# A minibinder against a Bacillaceae group-specific protein

The starting design was a 63-residue minibinder with three helices. It had no well-defined position on its target, a group-specific protein from Bacillaceae (possibly a single domain of it). All structures and outcomes here reflect a model's predictions, and none was measured in the lab.

Target: MFDPTAYENMKVVIEGSAYDLDLEGQIRVVDRKDIVDLATLSRQYELTFCLKHSSTIMAKLTLEANLNQLAAELLQNGDQKQVGAFVHISFTWDGSSKTYMNKIKEHWGPEHIYEERKMHSSINGVKEEIIISFSRLITEDMMDDLVEMIHFTVQTLQTL

Starting design: VKLSSSERERFVVALYLIALLNGIDAGEFYEFLEEYADDEDDEDGVERMVEALLEIIADARRR

Predicted structure:
Amino acid sequence: MFDPTAYENMKVVIEGSAYDLDLEGQIRVVDRKDIVDLATLSRQYELTFCLKHSSTIMAKLTLEANLNQLAAELLQNGDQKQVGAFVHISFTWDGSSKTYMNKIKEHWGPEHIYEERKMHSSINGVKEEIIISFSRLITEDMMDDLVEMIHFTVQTLQTL
Amino acid sequence: VKLSSSERERFVVALYLIALLNGIDAGEFYEFLEEYADDEDDEDGVERMVEALLEIIADARRR
Repeated sequence: MFDPTAYENMKVVIEGSAYDLDLEGQIRVVDRKDIVDLATLSRQYELTFCLKHSSTIMAKLTLEANLNQLAAELLQNGDQKQVGAFVHISFTWDGSSKTYMNKIKEHWGPEHIYEERKMHSSINGVKEEIIISFSRLITEDMMDDLVEMIHFTVQTLQTL
Repeated sequence: VKLSSSERERFVVALYLIALLNGIDAGEFYEFLEEYADDEDDEDGVERMVEALLEIIADARRR
């Protein structure tokens, strides 16, 4: 009855795992955002990091709880199928590599949904991004999988 | 004020987000919700929940 939301529990696990890796000297956490979208009544957590000694590629873990997820946990008769959060993993780099997209896809495999973006800014130049989306809600019983996802993201950076 | 099912969802989530923005953590908010669990269907319950949350926020600001 007094359980915190899945979003908060996952956020704690993500931060704990990432900051442990930072303290151990494997990665450097460079940005952290916890965002509320008032138009949609949704919440989004973003954690951005790179390898300790290489800032060529940034990795970002995104945790998203929309109105349906938040309402399902907060209401007594909430839809338990909606309890959880969505997770996305993205990689961003200055857009000069033709191998990073393919290496990331090869490392993560064909079963994931990939979105490839090329961003042009008159101020910040050209960046490329690949976003890996998982097709289902991540739930509190999947905390070990979430930790594995973080470690796999670090392995991905190490292979590039 | 009588709220439809979808309006109750939006109301409760909006209160949760307001609580978080004012330094009330999720656990404290769950305790607040449990105290007012029967009030969600009551026409006057919405106003009581808002007033109670405002008092919790005011108390938190005094700390």

Each mutant was built on the best design so far, called the current lead, and compared with it.

## F11N + Y36H + A37R

Binder Phe11 in helix 1 and Tyr36 and Ala37 in helix 2 had no assignable contacts. The mutant was predicted to outperform the starting design and became the current lead. Arg37 hydrogen-bonded to the backbone of target Leu74 and packed against Gln76, while Asn11 and His36 made no lasting contact. Arginine's reach may have helped anchor helix 2, though its effect was not isolated.

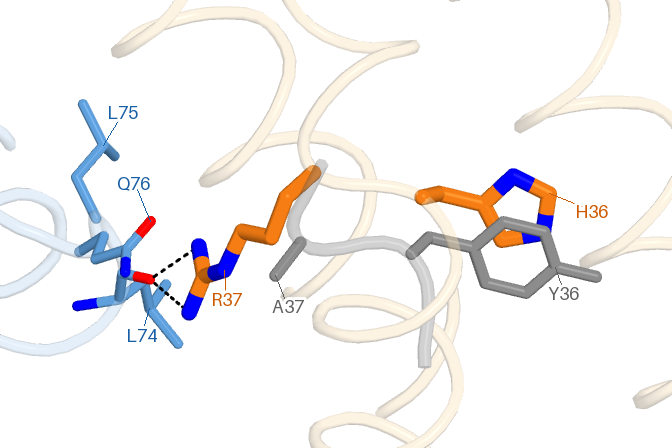
A37R and Y36H near target Leu74, Leu75 and Gln76, with old side chains gray, new ones orange and target residues blue. The close-ups each come from a single predicted structure, whose polar contacts are dashed; the text follows the consensus of the predictions, so the two can differ.

## F29A + R37W

Binder Phe29 lay against target Leu74, and Arg37 held Leu74 and Gln76. The mutant was expected to engage the target about as tightly as the current lead, and was not kept. Ala29 lost contact, while Trp37 retained only the Gln76 packing. Binder Tyr16 lost its hydrogen bond to target Arg43, and binder Ala26 shifted from target Asp3 to Glu8. Why these losses cost so little was unclear.

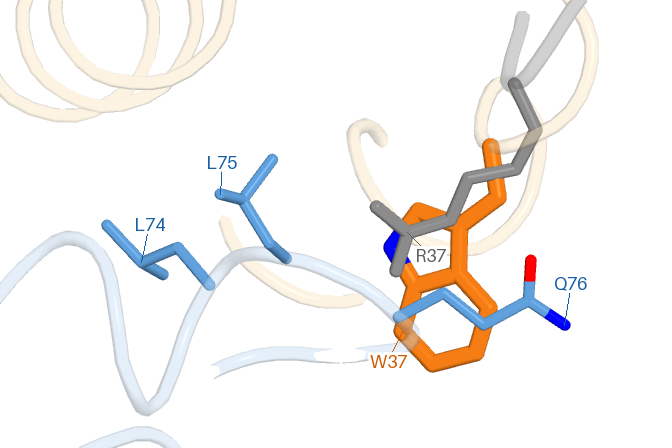
R37W near target Leu74, Leu75 and Gln76.

## E9D + G27A

Binder Glu9 packed against target Ala71 and Leu75, and Gly27 grazed target Phe2. The predicted verdict was essentially no change, so the lead stayed. Asp9 kept the same partners, and Ala27 brushed target Asp3 and Pro4. The shorter acid apparently served equally well.

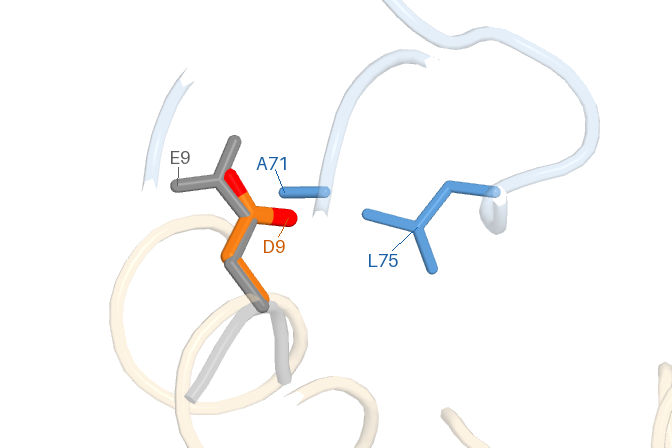
E9D beside target Ala71 and Leu75.

## D38E

Binder Asp38, in helix 2, had no stable target contact. With glutamate there, the target was predicted to be held about equally tightly, and the substitution was dropped. Glu38 preserved the charge and also stayed off the target. New packing elsewhere, of binder Arg8 on target Leu75 and binder Ala26 on target Pro4, brought no evident benefit.

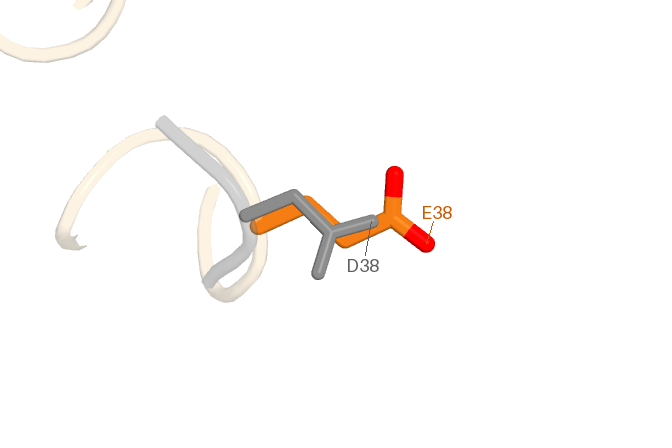
D38E, with no target residue close enough to draw.

## V13A + D25Q + R37F

Binder Val13 sat against target Leu67, Leu70 and Ala71, loop residue Asp25 skimmed target Met1, and Arg37 held target Leu74 and Gln76. With these substitutions, predicted affinity was lower, and the lead was retained. The mutant had no reliable placement. Shrinking a hydrophobic contact or removing arginine's hydrogen bond could have contributed, but the effects were not separable here.

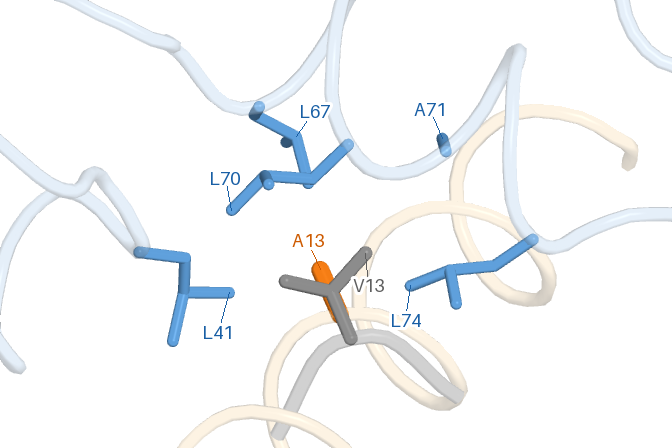
V13A among target Leu41, Leu67, Leu70, Ala71 and Leu74.

## Y16K

Binder Tyr16, in helix 1, hydrogen-bonded to target Asp3 and Arg43 and packed against Thr5 and Leu74. The mutant was predicted to fall far short of the current lead and was discarded. Its position on the target became uncertain. Lysine probably could not replace the ring's broad packing surface, and its charge may have been unwelcome near target Arg43.

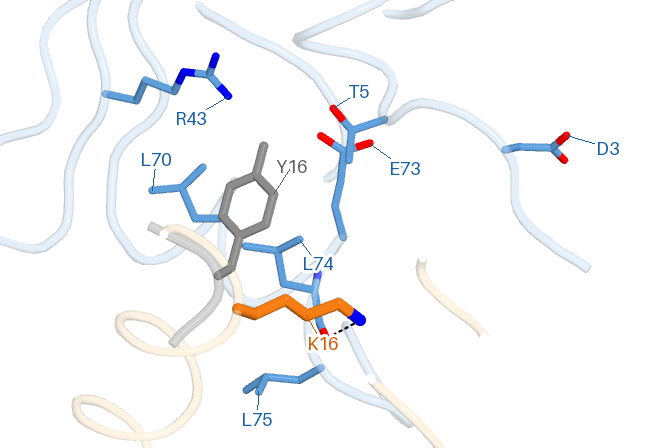
Y16K with target Asp3, Thr5, Arg43, Leu70, Glu73, Leu74 and Leu75.

## Y30R

Binder Tyr30, in helix 2, rested on target Pro4 and Leu74. The mutant was modelled as engaging the target more tightly and became the current lead. Arg30 packed against target Asp3, formed a salt bridge with it and hydrogen-bonded to its backbone. These contacts plausibly outweighed the loss of the ring's packing, of binder Ala26's contact with Asp3 and of binder Arg37's hydrogen bond.

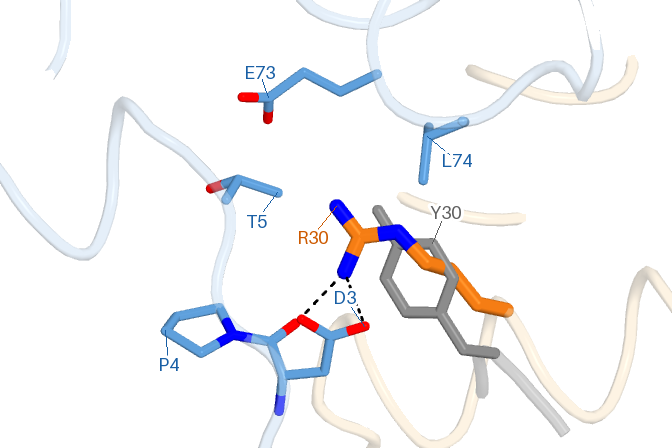
Y30R near target Asp3, Pro4, Thr5, Glu73 and Leu74.

## L20M + G27S

Binder Leu20 packed against target Arg43, while Gly27 lightly touched target Met1 and Asp3. The pair came out as a loss in predicted binding and was set aside. Met20 still met Arg43, and Ser27 grazed target Phe2. Binder Tyr16 gained packing on target Thr5, but both its hydrogen bond to Arg43 and binder Leu17's packing there disappeared. A looser fit around Arg43 may explain the decline.

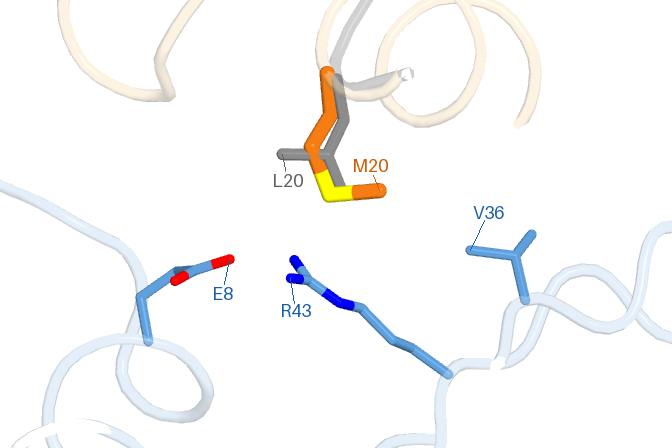
L20M near target Glu8, Val36 and Arg43.

## R10L

Binder Arg10, in helix 1, lay against target Leu41. With leucine in its place, the target was expected to be held far more weakly, so the lead stayed. No dependable pose remained. Leucine might seem a natural partner for Leu41, so arginine's length or charge may have mattered in a way its one packing partner did not reveal.

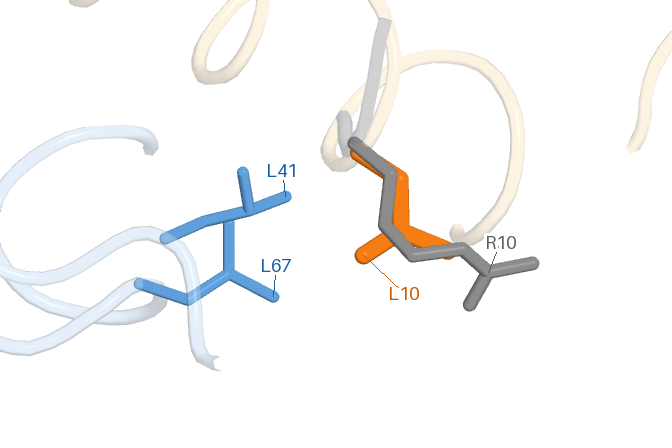
R10L beside target Leu41 and Leu67.

## V13A

Binder Val13 still packed against target Leu67, Leu70 and Ala71. With alanine introduced alone, predicted affinity was far lower, and valine was retained. The mutant again lacked a clear placement. Alanine was probably too small to fill this hydrophobic patch, which also fitted the earlier triple mutant's decline.

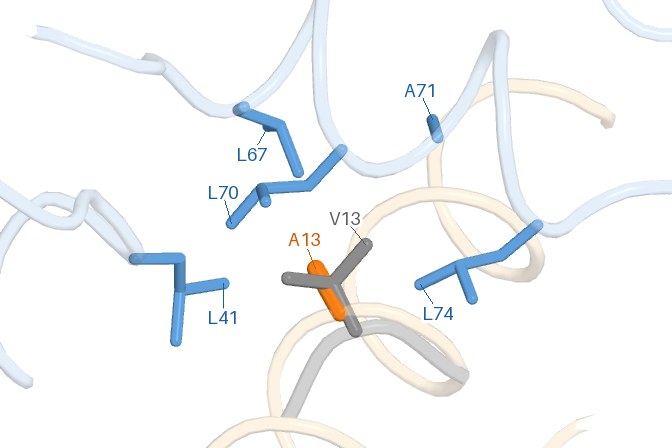
V13A facing target Leu41, Leu67, Leu70, Ala71 and Leu74.

## V1G + V50S

Neither binder Val1, at the N-terminus, nor Val50, in helix 3, had a persistent target contact. The mutant outperformed the current lead in the prediction and replaced it. Gly1 and Ser50 also stayed clear, but binder Leu17 gained packing against target Leu38. Any benefit was presumably indirect, perhaps through a small shift of helix 1.

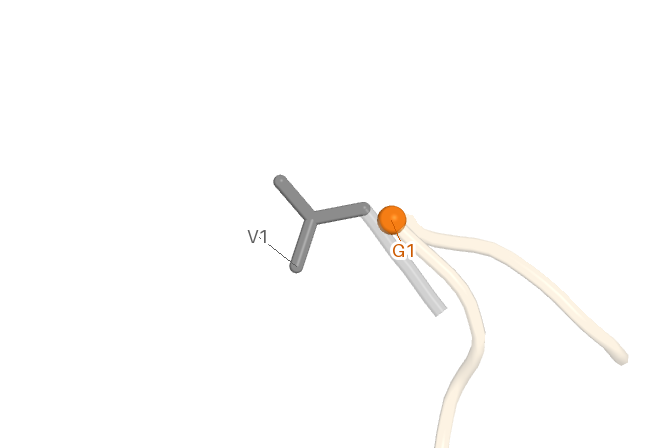
V1G, with no target residue near enough to show.

## E9A + D25S

Binder Glu9 lay on target Ala71 and Leu75, and Asp25 brushed target Met1 and Phe2. The mutant was predicted to engage the target more tightly and was carried forward. Ala9 only skimmed target Leu67, Ala71 and Leu75, Ser25 had no stable contact, and binder Val12 gained packing on target Leu74. Removing an acid from a hydrophobic surface may have let helix 1 settle, although D25S could also have contributed.

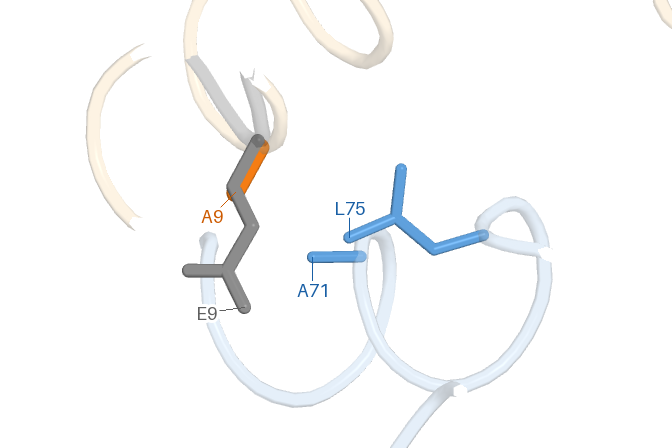
E9A beside target Ala71 and Leu75.

## R30V + D42T

By this point, binder Arg30 hydrogen-bonded to the backbone of target Asp3 and Glu73, packed on Asp3 and formed a salt bridge with Glu73. Binder Asp42, in a loop, made no lasting contact. The predicted result was a gain, and the mutant became the current lead. Val30 packed against target Pro4, Thr42 stayed off the target, and binder Tyr16 gained packing on target Arg43. Compact nonpolar packing may have compensated for the lost polar contacts, but valine's effect could not be separated from that of D42T.

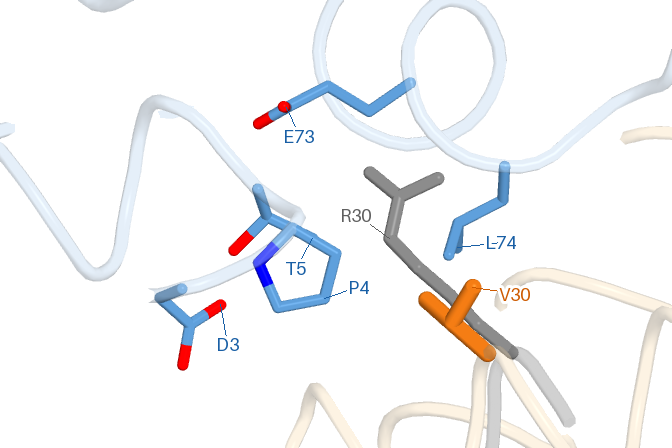
R30V near target Asp3, Pro4, Thr5, Glu73 and Leu74.

## S5K + A60V

Binder Ser5, in helix 1, and Ala60, in helix 3, had no regular target partners. The mutant was expected to hold the target about equally tightly and was not adopted. Lys5 just reached target Leu75, and Val60 made no stable contact. Both were probably too peripheral to matter.

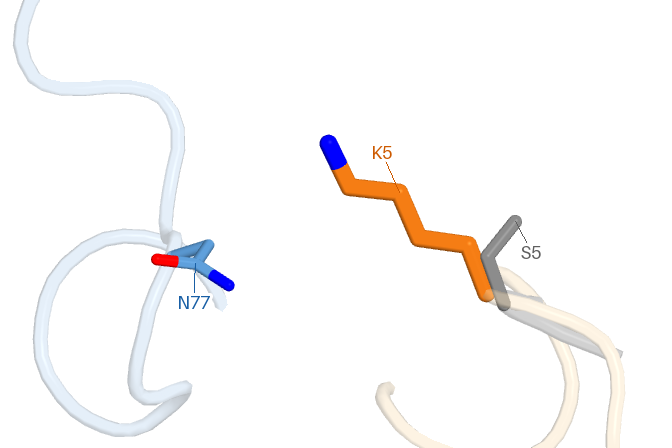
S5K near target Asn77.

## D41E + I56M

Binder Asp41, in helix 2, and Ile56, in helix 3, both lay off the interface. Predicted affinity was roughly unchanged, and the lead stayed. Neither new side chain engaged the target, as might be expected of conservative substitutions away from the site.

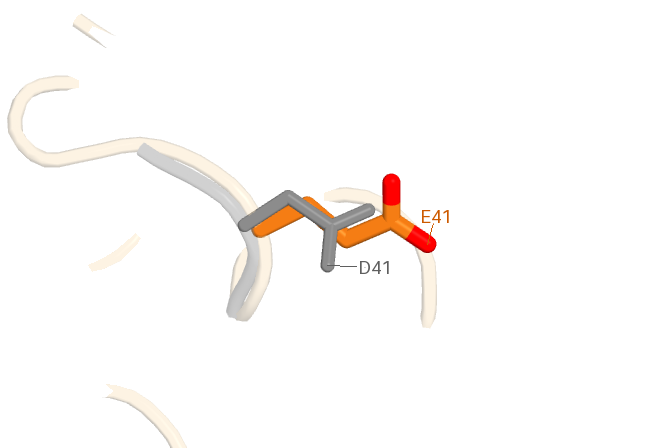
D41E, with no target residue within drawing range.

## L17I + L21M + R37K

Binder Leu17 packed against target Val36, Leu38, Leu41 and Arg43, and Leu21 against Val36 and Leu38. Binder Arg37 again hydrogen-bonded to the target's Leu74 backbone and packed on Gln76. The mutant was predicted to underperform the current lead and was discarded. Ile17 retained only Val36 and Leu41, Met21 lost contact, and Lys37 kept only Gln76. Similar chemistry apparently did not preserve the fit, though no single substitution could be blamed.

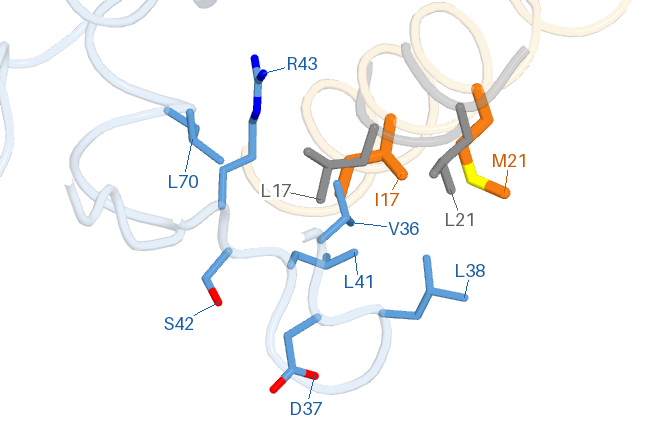
L17I and L21M against target Val36, Asp37, Leu38, Leu41, Ser42, Arg43 and Leu70.

## The final design

The best design carried V1G + E9A + F11N + D25S + Y30V + Y36H + A37R + D42T + V50S. It was predicted to be far better than the start and had a confidently modelled interface.

Final design: GKLSSSERARNVVALYLIALLNGISAGEFVEFLEEHRDDEDTEDGVERMSEALLEIIADARRR

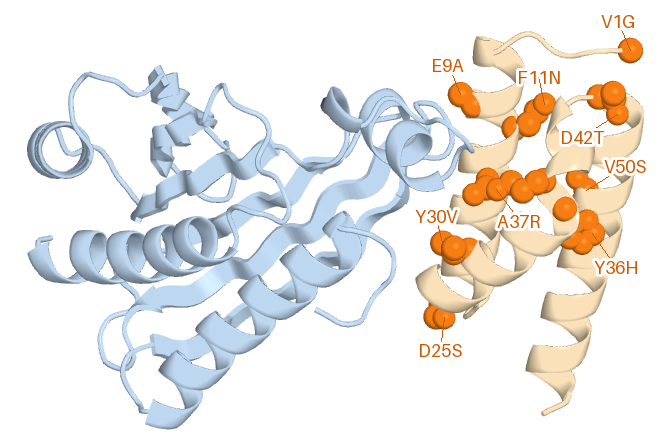
The final complex, with the target pale blue, the binder pale orange and side chains differing from the start as orange spheres.

## What the target wants from a binder

The predictions favored a largely hydrophobic face on helix 1. Binder Val13 met target Leu41, Leu67, Leu70 and Ala71, while Val12 covered target Leu74 and Leu75. Binder leucines at 17, 20 and 21 covered the strand region around target Val36, Leu38, Leu41 and Arg43. Single substitutions gave the firmest support to a long arginine at 10, a hydrophobic side chain larger than alanine at 13, and tyrosine at 16, which both packed and hydrogen-bonded to target Arg43.

Helix 2 completed the interface, with binder Ala26 on target Glu8, Val30 on target Pro4, and Phe29 and Leu33 on target Leu74. Binder Arg37 reached the Leu74 backbone and Gln76. These preferences looked looser, since F29A + R37W was tolerated and both arginine and valine at 30 appeared in improved designs.

The predictions argued most strongly against R10L, V13A and Y16K. With less certainty, they favored a small uncharged residue at binder position 9 and discouraged replacing the interface leucines, even with isoleucine or methionine.